# Side-chain swaps in a minibinder against a Thiolapillus brandeum SET domain protein

The target was a SET domain-containing protein from Thiolapillus brandeum: MHMDCMNPIFLTRDLAYRLDVRQSGIHGRGVFARQDFQTGDYIGTYWGTKAREVTPYTLHVQNEDGTLFLIEGRNLLRYINHSDDPNAEFDGIHLIARRCIVAGEEITFDYSAGEGISFTH

The starting design was a 92-residue minibinder: MKELDKELLEKFFEYIAELIKKRKDLKFSDEEIERSVRFSYEAAVKVHKDYRDDAEKAFNIFLEEAYNNLPKNLFYILGQAFHRFMIENLLQ

In silico complex, binder last:
């Protein structure tokens, strides 16, 4: 039996099986890998509700017409911190490994990438 | 969640079309697009019926079904479209 070419993902399980939220050396709390991720691997999807105003947990997603679709984060991805040299990136609301991430490593993205999470703190 | 009807499903399909149009760097055959729309209809109806009281679970099951049944780039598009659809039309 050959190994599957893709890692199985149990999206119905809590993100806490793949990710951990704890004190960060960067800022406040952060998101940490519980497993290894390879470049291009799907990490998780940002879940939230419609934002009426920008908060530290608001994800900005640009529509085709240039208007913004705003999501107030409600899952643990709301704690992801910024880095100028990030190991992850968002494709819309989906978080994807930008390079290899080892278990225990803090996961970050570049807030200045245009379609990122807005943080005021 | 609100009742899911034909008019609301048309909005979901509009969101899918917008995102596919935005991703002109990605090539999708007519067959892939038709399959994704058929999948989207069937999956949205199923999770709405089965998880009416748990929007996050409905969303996560939709994602799981899309991940397991569609190409990666369509999975990303449909997940984003369905999330917007839910929060703008079903969760108000």
């Amino acid at each position: 039996m050959h190994m599957d070419c893709m890692n199985p993902i149990f999206l119905t399980r809590d993100l806490a099986y793949r990710l951990d939220v704890r004190q960060s050396g960067i800022h406040g709390r952060g998101v940490f890998a519980r497993q290894d991720f390879q470049t291009g691997d799907y990490i998780g999807t940002y879940w939230g509700t419609k934002a009426r105003e920008v908060t530290p947990y608001t994800l900005h997603v640009q529509n085709e017409d240039g208007t913004l679709f705003l999501i107030e984060g409600r899952n643990l991805l709301r704690y992801i911190n910024h880095s100028d040299d990030p190991n992850a990136e968002f494709d819309g609301i989906h978080l994807i490994a930008r390079r290899c991430i080892v278990a225990g490593e803090e996961i970050t993205f570049d807030y200045s990438a245009g379609e990122g999470i807005s943080f005021t703190h | 969640m609100k009742e899911l009807d034909k008019e609301l499903l048309e909005k979901f399909f509009e969101y899918i079309a917008e995102l596919i149009k935005k991703r002109k760097d990605l090539k999708f055959s007519d067959e892939e697009i038709e399959r994704s729309v058929r999948f989207s209809y069937e999956a949205a109806v199923k999770v709405h019926k089965d998880y009416r009281d748990d929007a996050e679970k409905a969303f996560n099951i939709f994602l799981e079904e899309a991940y397991n049944n569609l190409p990666k780039n369509l999975f990303y598009i449909l997940g984003q479209a369905f999330h917007r659809f839910m929060i703008e039309n079903l969760l108000q």

The site on the target combined strand residues, including Thr45, Phe69, Ile71, His94 and Ile96, with loop residues such as Leu11, Tyr42, Trp47 and Ile93. The binder met this largely aromatic and aliphatic surface mainly through helices 3 and 4. All structures and outcomes here were computed, with each predicted complex judged at its interface, and none was measured.

Each mutant was built on the current lead, meaning the best design up to that point, and compared with it.

## Ile87→Trp

With Ile87→Trp, the target was predicted to be held much more weakly. The binder's isoleucine, on helix 4, had rested against target Thr49, Lys50 and Phe69. Tryptophan kept Thr49 and Phe69 but exchanged Lys50 for Gly48, suggesting that the broad indole could not settle where the compact side chain had.

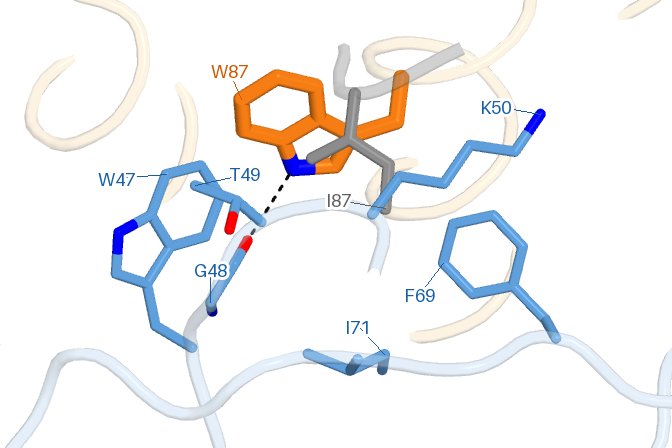
Ile87→Trp beside target Thr49, Lys50 and Phe69, with the old side chain gray, the new one orange and target residues blue. In every panel, a dashed line is a polar contact in that particular model; a bond that most other predictions lack is treated as absent in the text.

## His83→Asp

The His83→Asp mutant was compared with the current lead, and its predicted binding was far worse. The histidine, on helix 4, had lain against target Trp47, Ile71 and Ile93 and hydrogen-bonded to the Gly48 backbone. The mutant gave no reliable pose, plausibly because a carboxylate is costly to bury among such nonpolar neighbours.

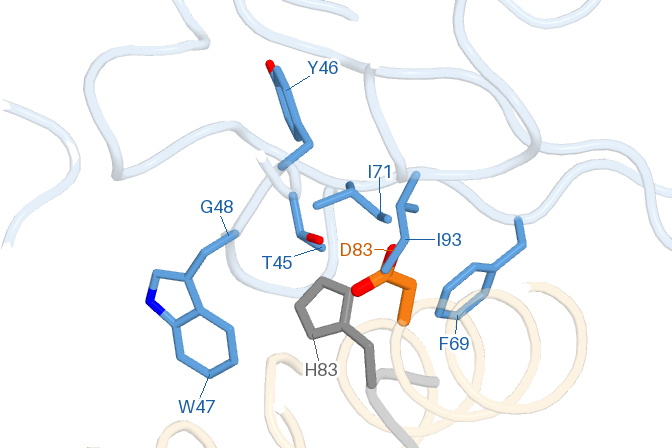
His83→Asp laid onto the earlier design's pose, near target Trp47, Gly48, Ile71 and Ile93.

## His83→Leu

For His83→Leu, the computed result was a gain in binding. Leucine kept target Trp47 and Ile93 while giving up Ile71 and the Gly48 hydrogen bond. Nearby, binder Gln80 gained a hydrogen bond to the target's Ile93 backbone, and binder Phe75 reached target Thr12 and His94. A nonpolar side chain of moderate size apparently suited this spot better than imidazole. This mutant became the current lead.

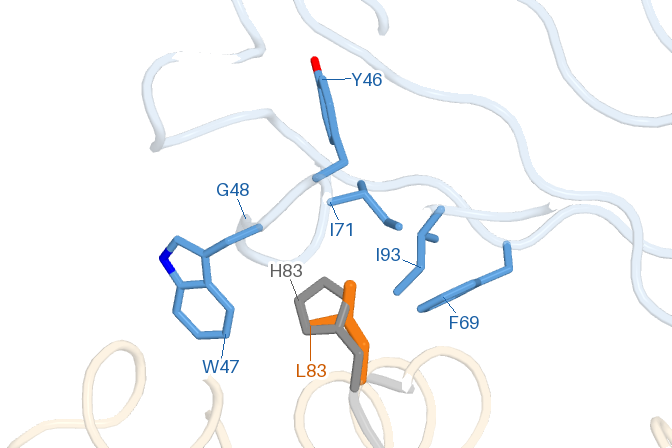
His83→Leu among target Trp47, Gly48, Ile71 and Ile93.

## Arg23→Met and Glu88→Val

Here Arg23→Met and Glu88→Val together lowered predicted binding sharply. The binder's loop arginine had formed a salt bridge with target Asp91, whereas methionine found no lasting partner. On helix 4, valine touched target Phe69 as the glutamate had. Binder Lys72 also lost its hydrogen bond to the target's Gly40 backbone. The effects of the two swaps could not be separated.

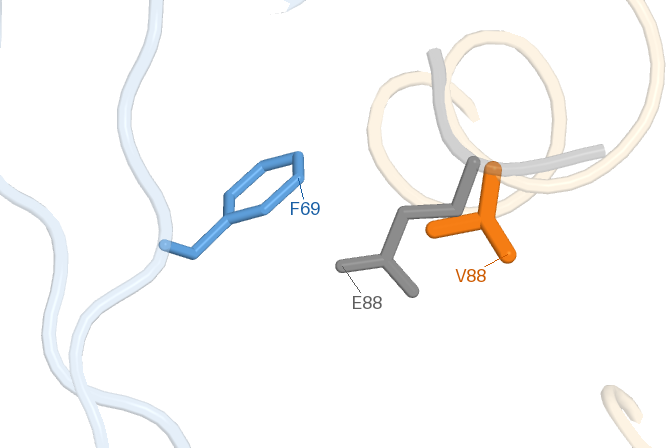
Glu88→Val next to target Phe69.

## Ile87→Val

Ile87→Val was expected to leave binding about unchanged. Valine no longer reached target Ile71, which the isoleucine touched in the current lead, but it retained Thr49, Lys50 and Phe69. The position therefore seemed to tolerate a slightly smaller branched side chain far better than a bulky ring. With no advantage to valine, isoleucine stayed.

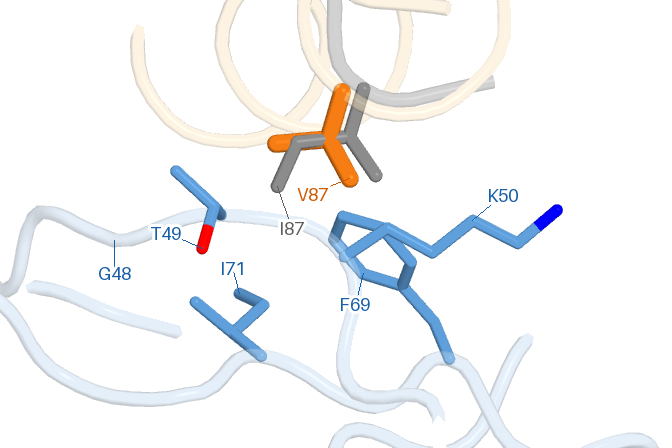
Ile87→Val against target Thr49, Lys50, Phe69 and Ile71.

## Lys72→His and Gln80→Ile

The pair Lys72→His and Gln80→Ile severely compromised modelled affinity. Both original helix 4 residues had hydrogen-bonded to the target's backbone, Lys72 at Gly40 and Gln80 at Ile93. Histidine made no persistent contact, and isoleucine leaned on target Phe69 and Ile93 without a polar group to offer. The added packing probably did not repay the lost bonds, though neither swap was tested alone.

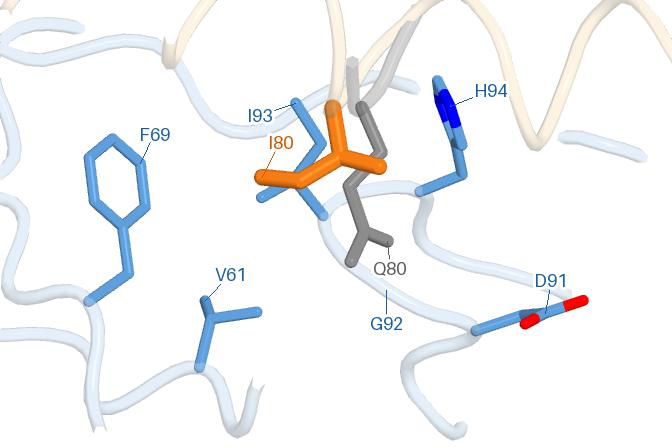
Gln80→Ile near target Phe69 and Ile93.

## Asn73→Glu and Gly79→Ala

With Asn73→Glu and Gly79→Ala, the target was predicted to be held more tightly. On helix 4, position 73 stayed out of regular contact, and position 79 only grazed target Ile93 and His94 before and after. Elsewhere, binder Glu64 gained hydrogen bonds to target Thr12, while binder Arg23 lost its salt bridge to target Asp91. Alanine favors a helix more than glycine does and may have steadied this one, but the credit belonged to the pair. Both swaps were carried forward in the current lead.

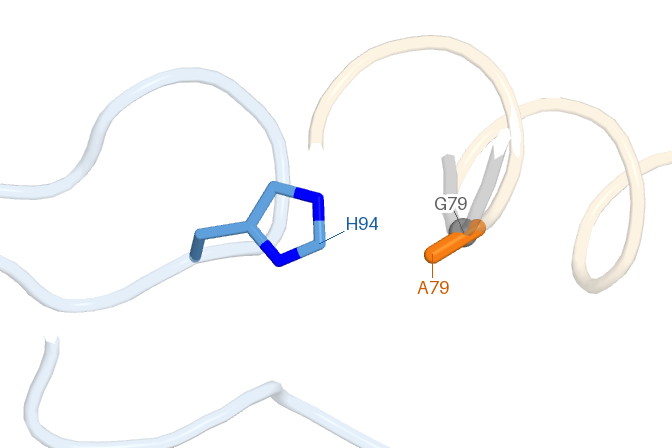
Gly79→Ala beside target His94.

## Leu83→Phe

Set against the current lead, the Leu83→Phe mutant was judged far worse in predicted binding. The ring kept target Trp47 and Ile93 and added Phe69 and Ile71, yet binder Glu64 lost its hold on target Leu11 and Thr12. Phenylalanine may have been too large to let the rest of the binder seat properly, despite touching more of the target itself.

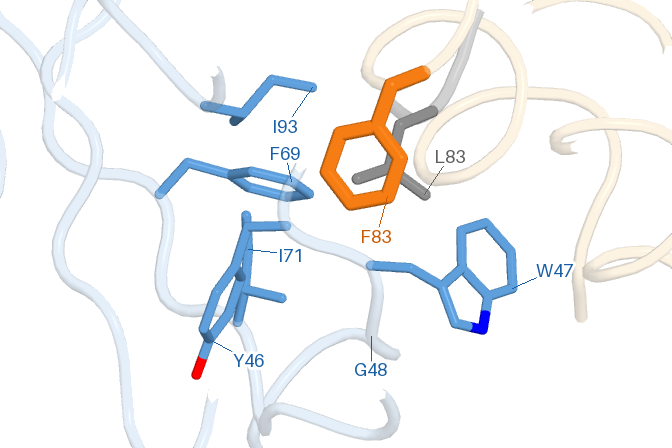
Leu83→Phe among target Trp47, Phe69, Ile71 and Ile93.

## Phe75→Lys and Met86→Tyr

For Phe75→Lys with Met86→Tyr, the computed result was a large loss of binding. On helix 4, Phe75 had nestled against target Tyr42 and His94, and Met86 against Trp47. No dependable complex emerged for the mutant. A charge in place of an aromatic contact, a stiff ring in place of a flexible chain, or both could have been responsible.

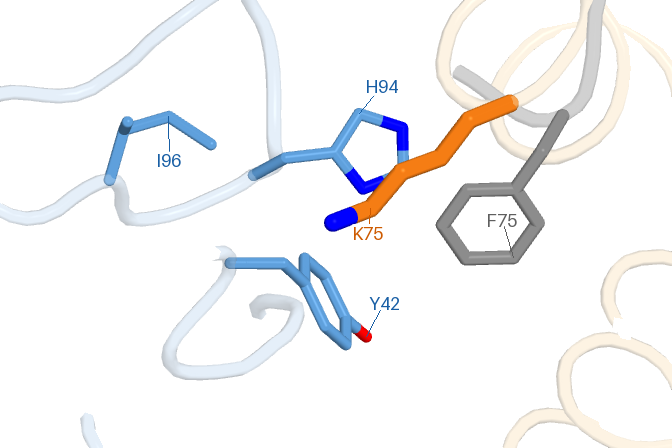
Phe75→Lys laid onto the earlier design's pose, near target Tyr42, His94 and Ile96.

## Leu83→Ala

Here Leu83→Ala lowered predicted binding. Alanine still touched target Trp47 but fell short of Ile93, and binder Phe75 came away from target His94. Taken with the phenylalanine result, this suggested a space that a methyl group underfilled and a benzyl group overfilled.

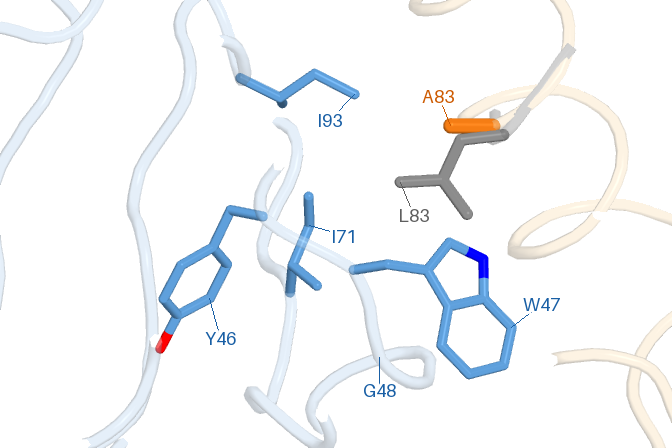
Leu83→Ala near target Trp47 and Ile93.

## Asn60→Asp

Asn60→Asp was expected to weaken binding. The asparagine, on helix 3, had only brushed target Leu11, whereas aspartate sat against it in a shifted pose. Binder Glu64 lost its contact with that leucine and its hydrogen bonds to target Thr12. A new charge beside a nonpolar target residue, one turn from the binder's own glutamate, may have been unfavorable.

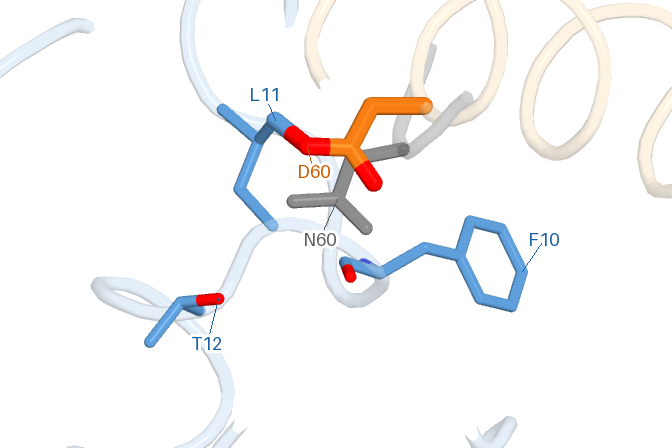
Asn60→Asp beside target Phe10, Leu11 and Thr12.

## Phe59→Leu

The Phe59→Leu swap cut modelled affinity heavily. The phenylalanine, on helix 3, had spanned target Thr45 and Trp47, and with leucine the binder could not be placed with confidence. Since leucine is also hydrophobic, the ring's reach or flat face probably mattered.

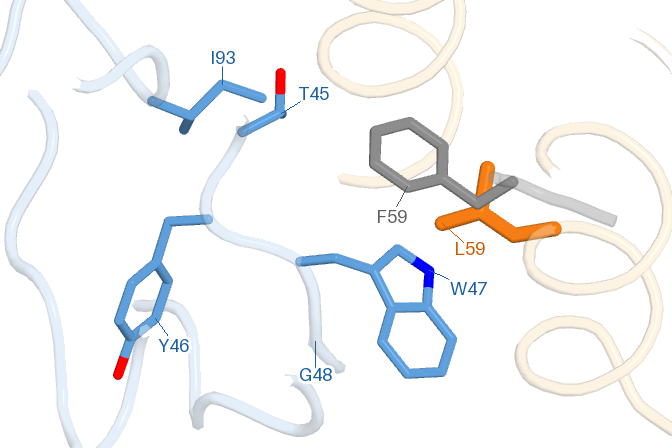
Phe59→Leu near target Thr45, Trp47 and Ile93.

## Leu63→Gln

With Leu63→Gln, the target was predicted to be held far more weakly. Leucine, a turn along helix 3 from Phe59, had packed against target Thr45. Glutamine hydrogen-bonded to that threonine and touched target Leu11, but the binder moved and its Glu64 let go of target Thr12. The new bond seemed a poor substitute for nonpolar packing.

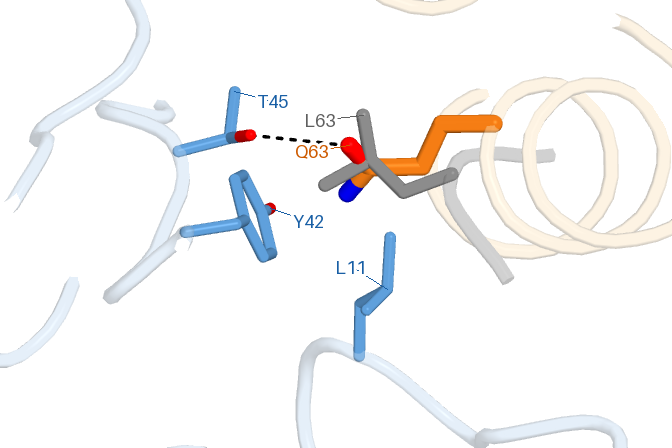
Leu63→Gln among target Leu11, Tyr42 and Thr45.

## Tyr76→Glu and Arg84→Pro

The mutant carrying Tyr76→Glu and Arg84→Pro, both on helix 4, was judged far worse than the current lead in predicted binding. Tyrosine had covered target Tyr42, His94 and Ile96. Glutamate kept only His94, including the backbone hydrogen bond, and brought its negative charge close to target Asp91. Proline retained the arginine's contact with target Phe69 but lost its hydrogen bond to Asn63, and may have distorted the helix. The pose moved, and either swap could have done the damage.

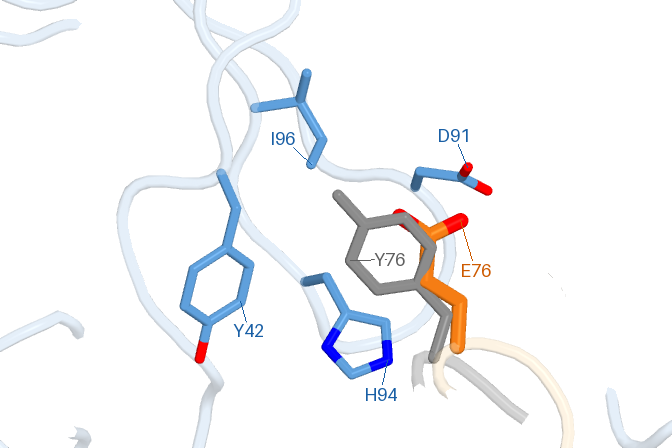
Tyr76→Glu near target Tyr42, Asp91, His94 and Ile96.

## Asp50→Phe and Tyr51→Leu

For Asp50→Phe with Tyr51→Leu, the computed binding was about level with the current lead. These binder positions, in helix 2 and the following loop, made no sustained target contact before or after, which probably explained the indifference. Neither swap was kept.

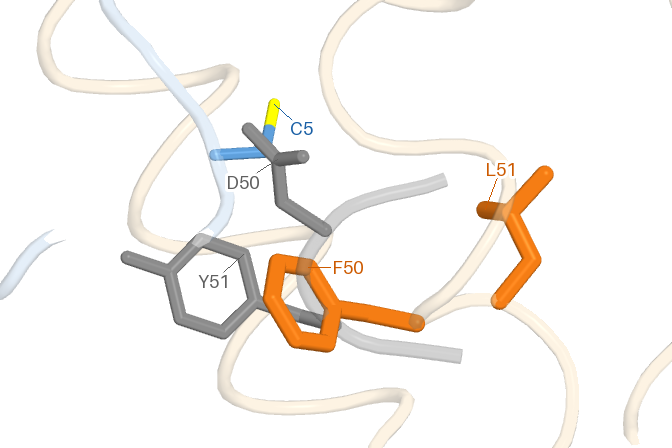
Asp50→Phe and Tyr51→Leu with target Cys5, the old binder laid onto the new pose.

## Glu65→Leu

Here Glu65→Leu kept predicted binding roughly steady. Although this binder residue belonged to helix 3, neither side chain engaged the target consistently, so the extra hydrophobic surface apparently had nothing to bury against. The glutamate was retained.

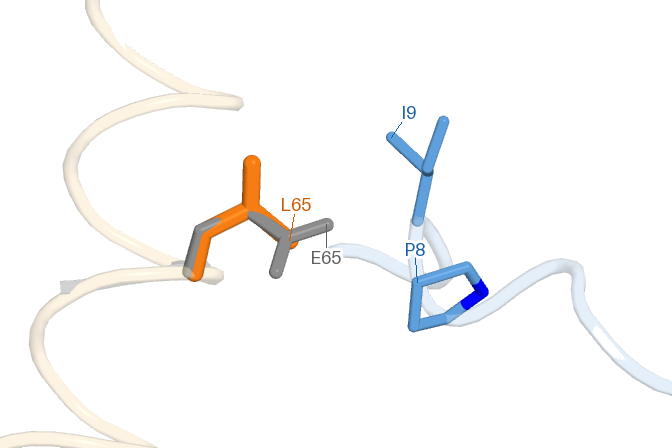
Glu65→Leu with target Pro8 and Ile9.

## Phe75→Ile and Leu83→Thr

Phe75→Ile together with Leu83→Thr was expected to impair binding greatly. In a displaced pose, isoleucine met target Pro8 instead of Tyr42 and His94, while threonine left Trp47 and only skimmed Phe69, Ile71 and Ile93. Binder Phe59 and Leu63 both came off target Thr45. Both new residues are smaller and β-branched, so they may have packed poorly and strained helix 4, though their shares were unresolved.

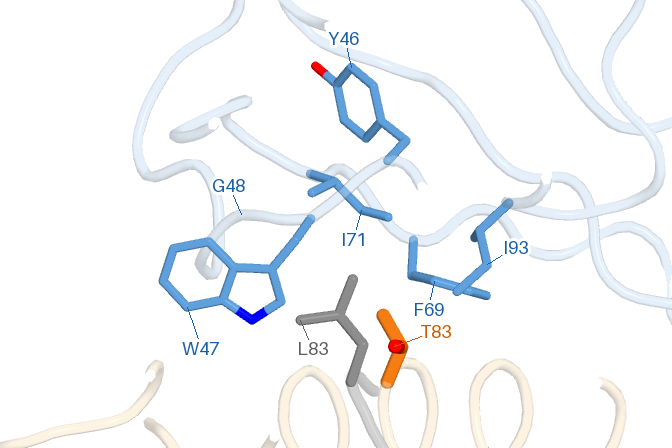
Leu83→Thr near target Trp47, Phe69, Ile71 and Ile93.

## Phe59→Val

The Phe59→Val swap markedly compromised modelled affinity. Valine kept target Trp47 but lost Thr45, the pose changed, and binder Ala55 slipped off Trp47. As with leucine, a smaller aliphatic group seemed unable to stand in for the ring.

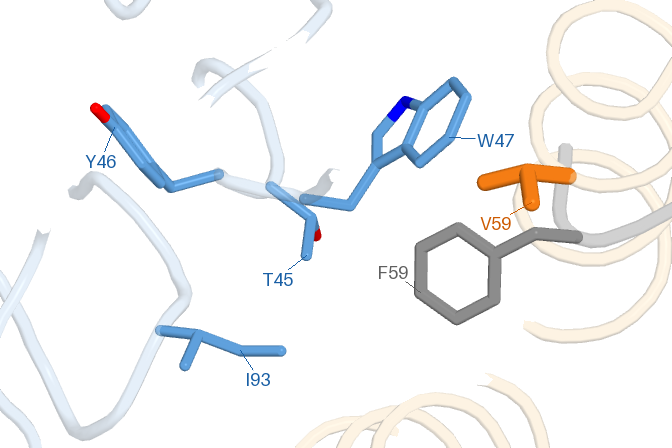
Phe59→Val near target Thr45 and Trp47.

## Lys11→Ser

With Lys11→Ser, the target was predicted to be held more tightly. Neither residue at this helix 1 position made lasting contact with the target. The binder nevertheless shifted, so that its Tyr15 and Leu19 met target Asp65, the tyrosine through a hydrogen bond, while its Glu64 lost hydrogen bonds to target Thr12 and Arg13. The effect appeared indirect, and the contacts did not explain how the swap produced it. This mutant became the current lead.

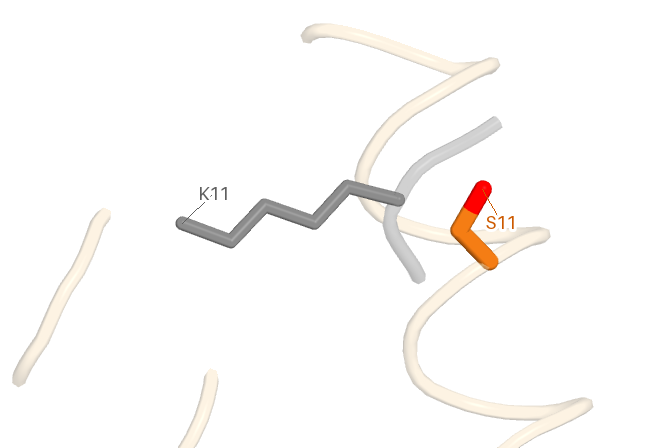
Lys11→Ser, with no target residue close enough to be drawn.

## What the target wants from a binder

The best design overall carried Lys11→Ser, Asn73→Glu, Gly79→Ala and His83→Leu. Its predicted binding was far better than that of the start, and its interface was modelled with confidence.

Its sequence was: MKELDKELLESFFEYIAELIKKRKDLKFSDEEIERSVRFSYEAAVKVHKDYRDDAEKAFNIFLEEAYNNLPKELFYILAQAFLRFMIENLLQ

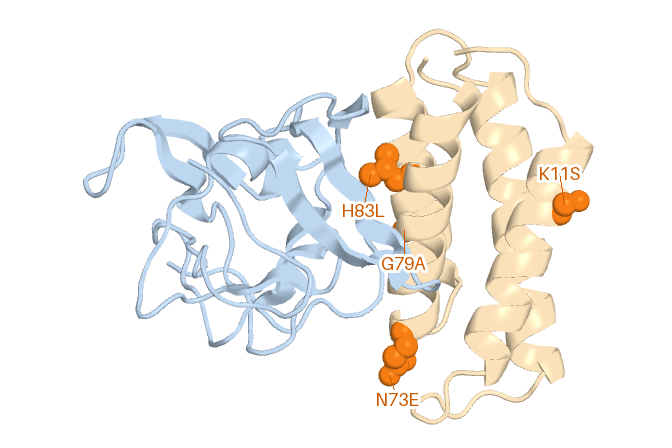
The whole final complex, with the target pale blue, the binder pale orange and the side chains that differ from the start as orange spheres.

The predictions favored a closely fitted nonpolar core on helices 3 and 4. The clearest preferences in the binder were for an aromatic ring at 59 across target Thr45 and Trp47, leucine at 63 against Thr45, and leucine at 83 between Trp47 and Ile93. Position 87 accepted a compact branched residue, isoleucine or valine, beside target Thr49, Lys50 and Phe69.

Paired swaps gave less direct support for keeping binder Phe75 and Tyr76 against target Tyr42 and His94, and binder Met86 on target Trp47. The same caution applied to binder Lys72 and Gln80 as hydrogen-bond partners for the target's backbone, and to binder Arg23 and Arg84, which ended in salt bridges with target Glu64 and Asp65 respectively. Serine at binder position 11 and the Glu73 and Ala79 pair were favored despite little or no direct contact.

The models disfavored oversized rings at binder positions 83 and 87, smaller side chains than Phe59 or Leu83, aspartate at 60 or 83, and glutamine at 63. Adding hydrophobic residues away from the interface brought no predicted benefit.